# Nanobody mutations against a Streptomyces calcium-binding protein

The target is the sarcoplasmic reticulum histidine-rich calcium-binding protein from Streptomyces, or possibly one domain of it.

Target sequence: MRIRATVAAVTGALALSALAVPAAQADGGFGDTRITKVVVDGDNKVSVGISSPKTITVSVTATDDSGILGAEEFSLEGPDYGYFSTGKPTCKASSSTTSTCTASVLVDPKVDMLSNANAGTWYVSAWIDAKDDDYIWKDKAGSFQFQRASQLTVNASPEPVKKGRTITVTGKLSRANWETLKYAGYTNQSVNLQFRKKDSNTYSTLKTIKSNSTGNLSTTVTASTDGYFRYSFAGTTTTPAINAAGDFVDVQ

Starting nanobody, numbered sequentially along the chain: QVKLEESGGGLVQAGGSLRLSCAASERLSDTDFVAWFRQAPGAEREFVAVIRLRFGKTYYADSVKGRFTISRDNAKVTVYLQMNNLKREDTAVYFCAVKTSNGVGAKPEQYDYWGQGTQVTVSS

Modelled complex:
């Protein structure tokens, strides 16, 4: 336990402790230690499926005139009592005043008993020590999205099809259900139907439709030229963006 | 093997207070979670409160928030549940549990060691 402050009276059930403050729900610090950046997995998004473990990597950059000594394990907090602690951070200096401290934690959907309500915005709590015994503690030093992994399919038929005839484009949008450990349809979500010509690398949006009560997608378009259809989902705070692989249609 | 022993249960009038204790047979790790769960007759175990031993970070079920306080004794590895303004619906067997792995702390299946329970009965 690190000893930084003592709080009298209200927490009298706490025995003598060098750090006898109420649970650290407010920021704290001493001196000129500052946190300047927090990044989780490079892009502040973590996607977890139904089987494969996922390593979450947390990087915290901090400054102090004396330089950075180290960091305590970072805490990750989210909805529905979500909580992870990283391993011990390793700090690497980029200057005499600045270091980036990095740590990881493994999330295993088969072991950690995640609930679907754990998805959403999570916060990083960090405690950083400077070489002159200054420190900073921030309860919400940074944030990231903890997301239920998504899947998206597409099938365009008939193929081949005569120009001017109807193509039916079906698909399914689904996401991990952490409570059942199965993928389940993601209902009532806006999904873009996109098309690119055979010789183009650029998709354009033809229309936007909603996934139905089972996550299924279906719409029609008129056949015009050879190309690829896909569905494209922009994502939500709880579910990552995803594009289906293109499905080629030969128009005659 | 860690053994857990709850104490401090009993009969109390509505509006009253009780303080439960959970004593571990050996020192717990700073990274462990210690929780209180409760089980009313015919119901499933329900989450009440949890504390992460490092820095004393706490979480509460909505039904007890503001009335119950979970705390720890840093020197002796004892965890407490102070229960104030008790209501009839708080009547249950209260269990202490320890979780040594990361993850969500509100599900009974996540907890590795359990106490025997202590009865709390709130009379009208």

All structures here are computed, and every effect on binding is a prediction that no experiment has checked.

## Step 1: F55K

F55K is predicted to bind more weakly than the starting design. Phe55, in the nanobody's CDR2, rests against target Glu72. Lysine could in principle pair with that acid, but the mutant has no reliable modeled pose, so a positive charge seems a poor substitute for the ring. The start remains the working design.

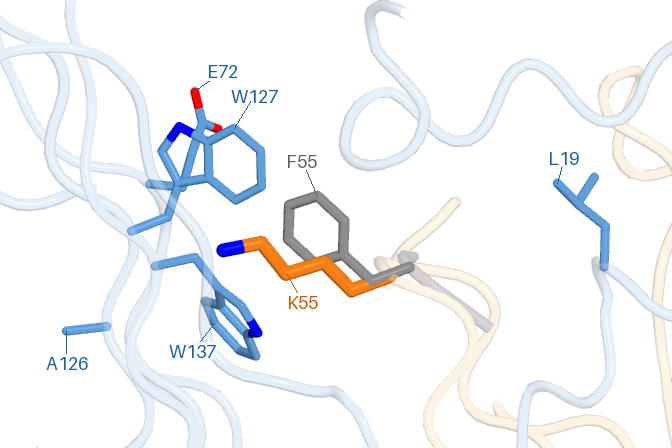
F55K near target Glu72 and Trp127, with the old side chain in gray, the new one in orange and target residues in blue. Here and below, any dashes link polar atoms that lie close in one sampled model; the discussion ignores those that don't recur across predictions.

## Step 2: D30N/F55Y

The D30N/F55Y pair underperforms the working design in silico. Asp30 in CDR1 has no consistent contact with the target, while tyrosine adds a hydroxyl to the ring facing target Glu72. The complex cannot be modeled with confidence, and either mutation could be responsible. Neither is kept.

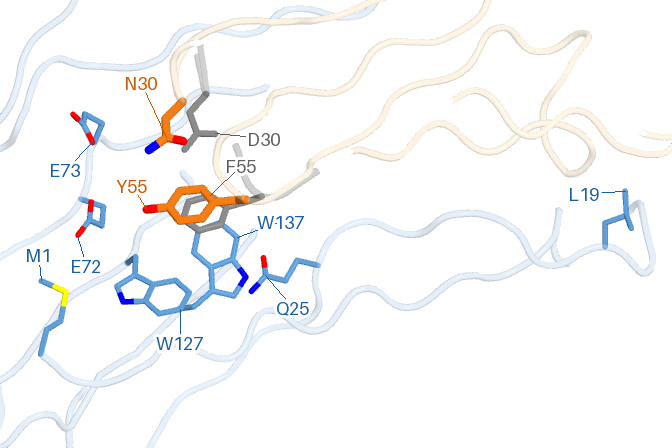
D30N/F55Y, shown with target Glu72, Glu73 and Trp127.

## Step 3: F55W/E109Q

With F55W/E109Q, the nanobody is predicted to bind more tightly. Trp55 lies against target Glu72 as phenylalanine did, and Gln109 in CDR3 keeps the contact with target Met113. The larger ring may cover more surface, and the neutral amide may suit a nonpolar methionine better than a carboxylate does. The unchanged contacts cannot tell us which matters. Both mutations enter the working design.

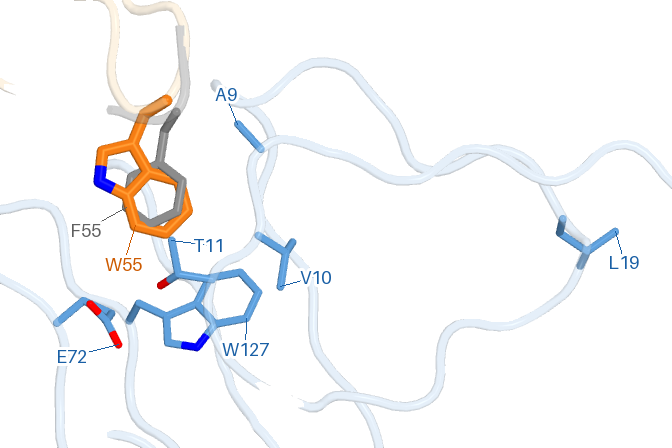
F55W beside target Leu19, Glu72 and Trp127.

## Step 4: Q109S

Q109S is predicted to bind far worse, and its placement on the target is uncertain. Gln109 leans on target Met113, and serine is probably too short to do the same. The working design keeps glutamine.

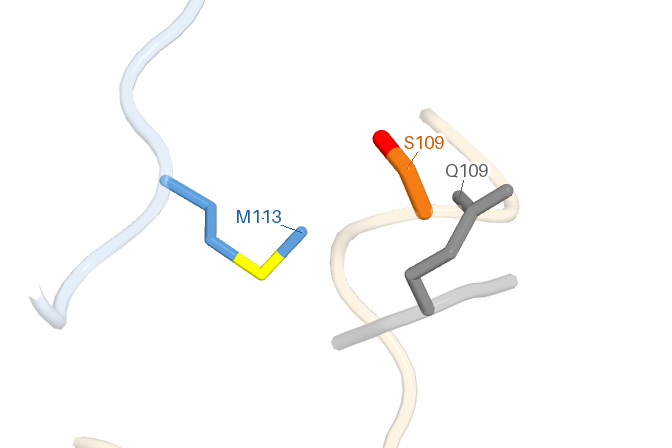
Q109S next to target Met113.

## Step 5: F33L

In silico, F33L underperforms by a wide margin. Phe33 in CDR1 sits against target Tyr83, and the leucine variant yields no dependable pose. Leucine is also hydrophobic, so the flat aromatic face may be what suits the tyrosine. Phe33 stays.

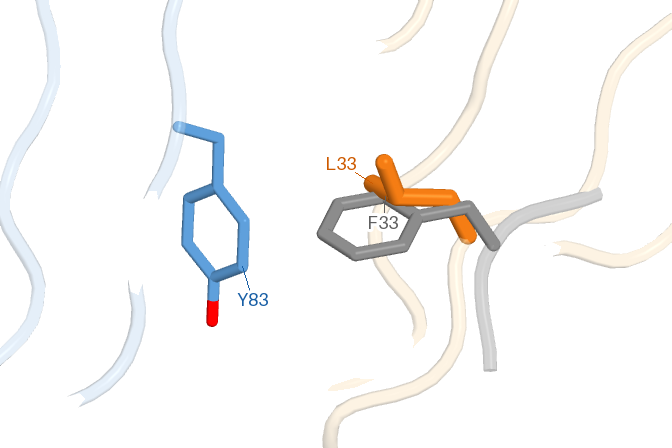
F33L next to target Tyr83.

## Step 6: W55G/Q109K

W55G/Q109K is predicted to bind much more weakly than the working design. Glycine removes the whole side chain that meets target Glu72 and loosens the CDR2 backbone, while lysine places a charge at the position facing target Met113. Either could do harm, and with no trustworthy pose the cause stays open. Both are dropped.

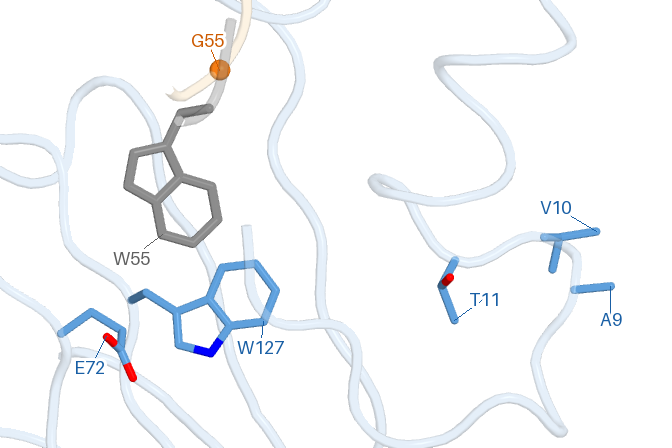
W55G, shown with target Glu72 and Trp127.

## Step 7: K107V/Q109N

The CDR3 pair K107V/Q109N strongly underperforms in silico and is not adopted. Lys107 only grazes target Met113, Leu114, Ser115 and Glu179, and valine gives up its reach and charge. Asparagine retains the amide of Gln109 on a shorter chain. The binding mode is unresolved. The result fits a need for length at 109, as with serine, but K107V could also account for it.

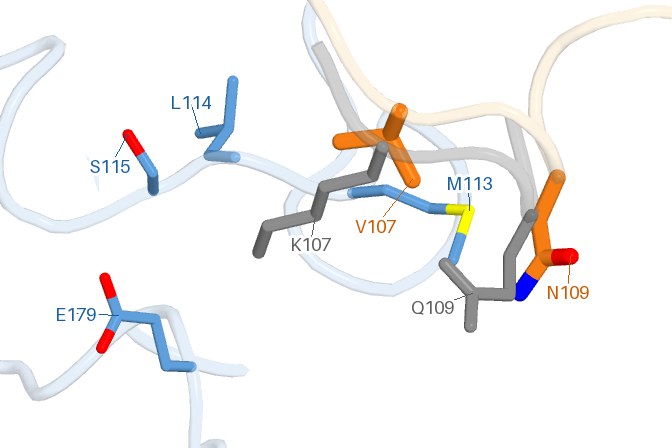
K107V/Q109N near target Met113, Leu114, Ser115 and Glu179.

## Step 8: T58H/A106W

Combining T58H with A106W gives a design predicted to bind far worse. Thr58 in CDR2 has no lasting hold on the target, whereas Ala106 in CDR3 fits against target Tyr81. Tryptophan may be too large for that space, although no convincing pose emerges and the histidine may contribute. The working design is unchanged.

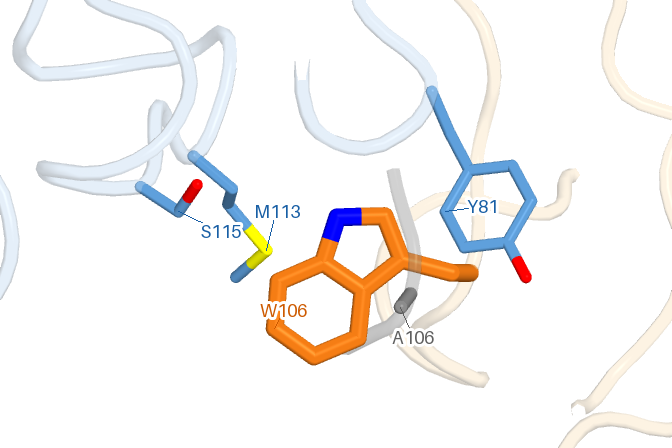
A106W among target Tyr81, Met113 and Ser115.

## Step 9: R54Y/K57N

R54Y/K57N is predicted to bind much more weakly. In CDR2, Arg54 forms a salt bridge with target Glu73, and Lys57 forms one with target Glu77 while also touching target Tyr83. Neutral replacements cannot form these ion pairs, and the mutant has no well-defined pose. This acidic patch probably needs positive partners, though the two losses cannot be weighed separately. Both basic residues stay.

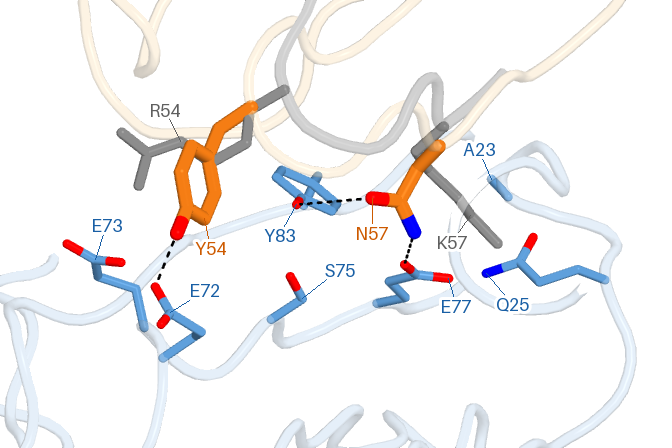
R54Y/K57N, shown with target Glu73, Glu77 and Tyr83.

## Step 10: G105L

G105L outperforms the working design in silico by a large margin. Gly105 in CDR3 makes only glancing contact with target Tyr81. Leu105 forms a backbone-to-backbone hydrogen bond with that residue and lays its side chain against target Tyr83.

The nanobody also shifts. Its Val104 loses a backbone hydrogen bond with target Tyr83 but gains contact with target Leu114. Its Gln110 now touches target Asp112 and hydrogen-bonds to the backbone of target Val111. Leucine likely helps both by covering the tyrosine ring and by restraining a flexible loop. G105L joins the working design.

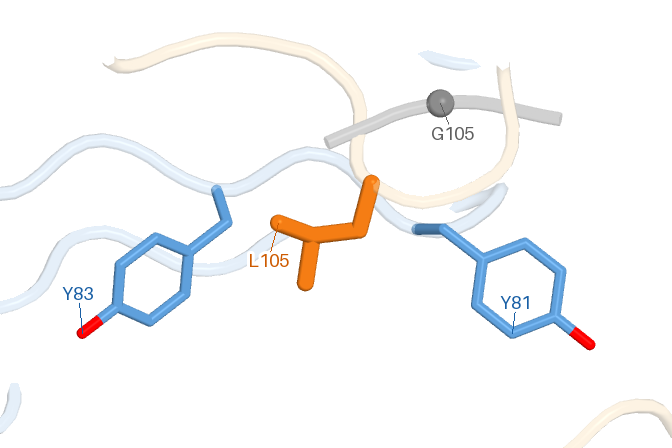
G105L beside target Tyr81 and Tyr83.

## Step 11: I51M/G103Y

I51M/G103Y is predicted to bind far worse. Position 51 in CDR2 has no persistent target contact with either side chain. Gly103 in CDR3 makes a backbone hydrogen bond with target Tyr83, which Tyr103 trades for contact with target Val111 and Asp112.

As the pose changes, the nanobody's Trp55 leaves target Glu72, and its Gln110 lets go of target Val111 and Asp112. The new ring may be displacing useful contacts, though an internal effect of Met51 cannot be excluded. Neither mutation is retained.

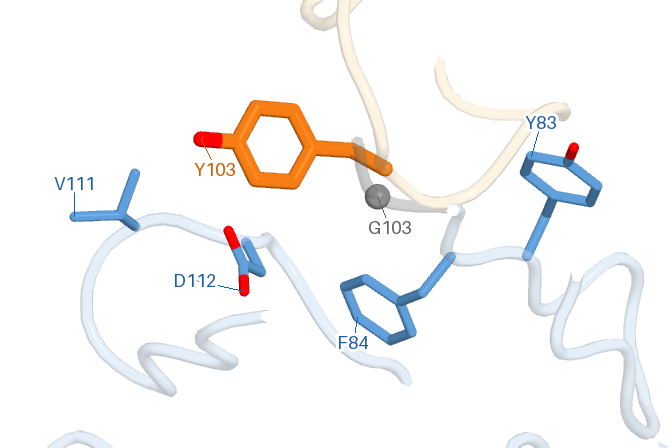
G103Y, shown with target Tyr83, Phe84, Val111 and Asp112.

## Step 12: K57R/A106P

The variant carrying K57R/A106P underperforms in silico. Arg57 preserves the lysine's salt bridges with target Glu77 and Asp139 and adds contact with target Gln25. Pro106 meets target Tyr81 just as alanine does. These contacts do not explain the decline, though proline could strain CDR3 or arginine could fit less well. Lys57 and Ala106 remain.

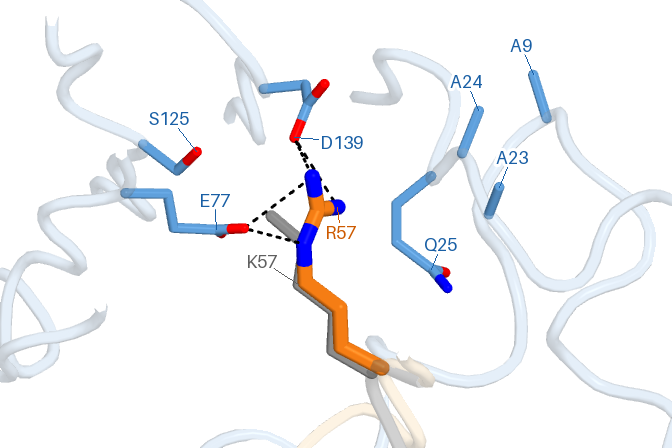
K57R near target Gln25, Glu77 and Asp139.

## Step 13: L105R/A106T

L105R/A106T is predicted to bind far more weakly and is set aside. Leu105 and Ala106 present nonpolar side chains to target Tyr83 and Tyr81, respectively. Arginine brings a charge to this aromatic surface, and threonine adds a branch and a hydroxyl. The mutant cannot be placed reliably, so a mismatch at one or both positions is only an inference.

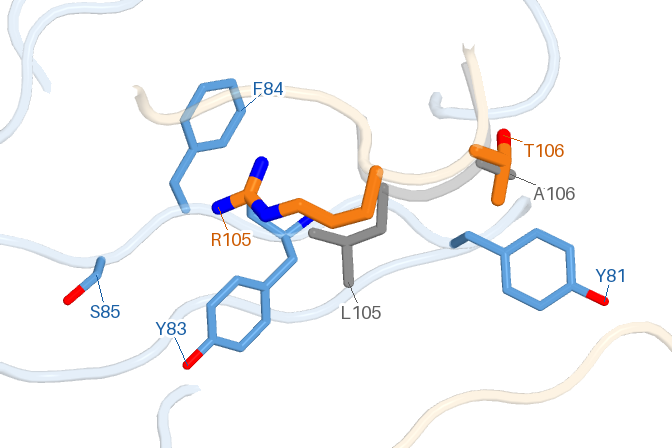
L105R/A106T, shown with target Tyr81, Tyr83, Phe84 and Ser85.

## Step 14: W55H/Q110K

W55H/Q110K is predicted to bind better than the working design. Like tryptophan, His55 sets a ring against target Glu72, but it also hydrogen-bonds to that residue and touches target Trp127. Lys110 in CDR3 keeps the glutamine's hydrogen bond to the backbone of target Val111 and its contact with target Met113, while losing contact with target Asp112.

The accompanying shift costs the nanobody Arg52's packing against target Tyr83, Gly103's backbone bond to the same tyrosine and Val104's contact with target Leu114. The histidine's new interactions may outweigh these losses, or the added positive charge may suit the nearby acidic surface. Neither mutation is tested alone, and both pass into the working design.

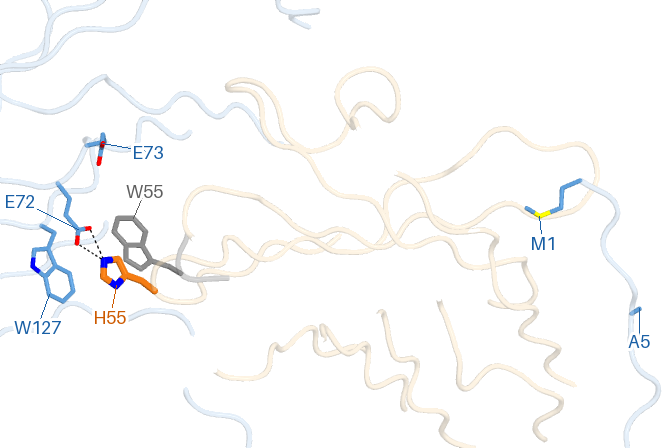
W55H beside target Glu72, Glu73 and Trp127.

## Step 15: F33L

On this background, F33L is predicted to bind worse. Leu33 still reaches target Tyr83, but the nanobody settles differently. Its Gly103 regains the backbone bond to target Tyr83, and its Val104 and Leu105 move against target Tyr81. Meanwhile its Lys107 loses hydrogen bonds to target Ser115 and the backbone of target Met113.

The penalty is milder than in step 5 but points the same way, suggesting that the aromatic ring helps seat the nanobody. Phe33 is retained.

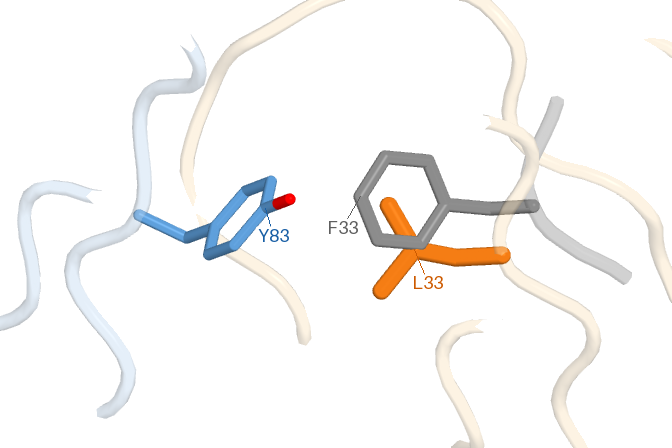
F33L, shown with target Tyr83.

## Step 16: F33I/V104L

F33I/V104L underperforms the working design in silico. Ile33 maintains contact with target Tyr83. Val104 in CDR3 only skims the target, whereas Leu104 nestles against target Gly82, Phe84 and Leu114.

The pose moves, however. The nanobody's His55 no longer packs against target Glu72, its Lys107 loses the hydrogen bond to the backbone of target Met113, and its Lys110 loses contact with that methionine. Removing the ring at 33 may be the cause, as both F33L results suggest, so the effect of V104L itself is unknown. Both mutations are discarded.

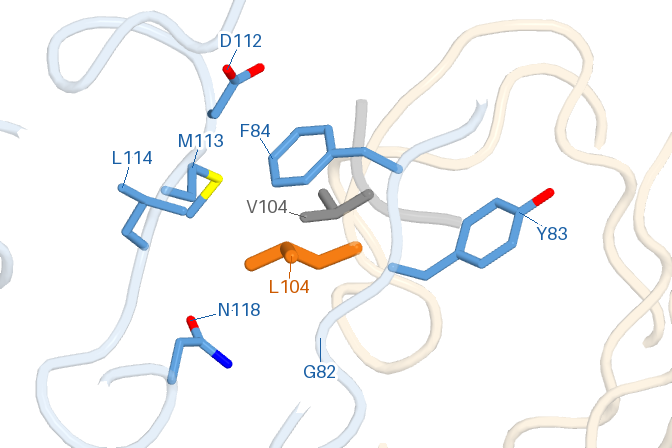
V104L among target Gly82, Phe84 and Leu114.

## Final design: F55H/G105L/E109Q/Q110K

The best design overall comes from step 14. It is predicted to bind far more tightly than the starting nanobody, and its interface is modeled with confidence.

Final sequence: QVKLEESGGGLVQAGGSLRLSCAASERLSDTDFVAWFRQAPGAEREFVAVIRLRHGKTYYADSVKGRFTISRDNAKVTVYLQMNNLKREDTAVYFCAVKTSNGVLAKPQKYDYWGQGTQVTVSS

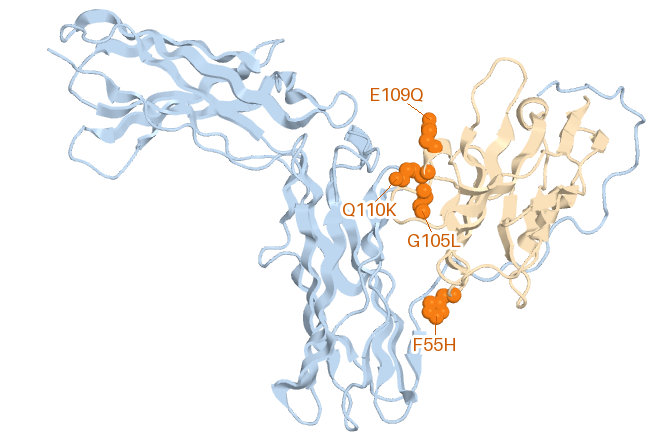
The final complex, with the target in pale blue, the nanobody in pale orange and the side chains that differ from the start as orange spheres.

## What the target wants from a binder

The predictions favor close, mostly nonpolar packing around target Tyr81 and Tyr83. The binder's Phe33 and Leu105 cover Tyr83, while its Phe47 and Ala106 meet Tyr81. Leucine at 105 is the clearest gain from a single mutation, and phenylalanine at 33 is preferred over leucine. The binder's Asn102 extends the interface to target Phe84 and Ser85.

The acidic patch appears to want positive charges and hydrogen-bond donors from CDR2. The binder's Arg54 pairs with target Glu73, its Lys57 with target Glu77 and Asp139, and its Tyr59 bonds to target Glu77. Its Arg52 bonds to nearby target Ser75 and Tyr83. At binder position 55, facing target Glu72, the favored designs carry a ring, with histidine in the best, although the design with tyrosine fares worse.

Along target Val111 to Ser115, the models favor long polar side chains: the binder's Lys107 and Lys110 for hydrogen bonds, and its Gln109 for packing against target Met113.

The predictions argue against shortening binder residue 109, removing the ring at 33 or placing lysine at 55. With less certainty, since these mutations come in pairs, they also disfavor neutralizing 54 and 57, adding bulk at 103 or 106, and putting a charge at 105.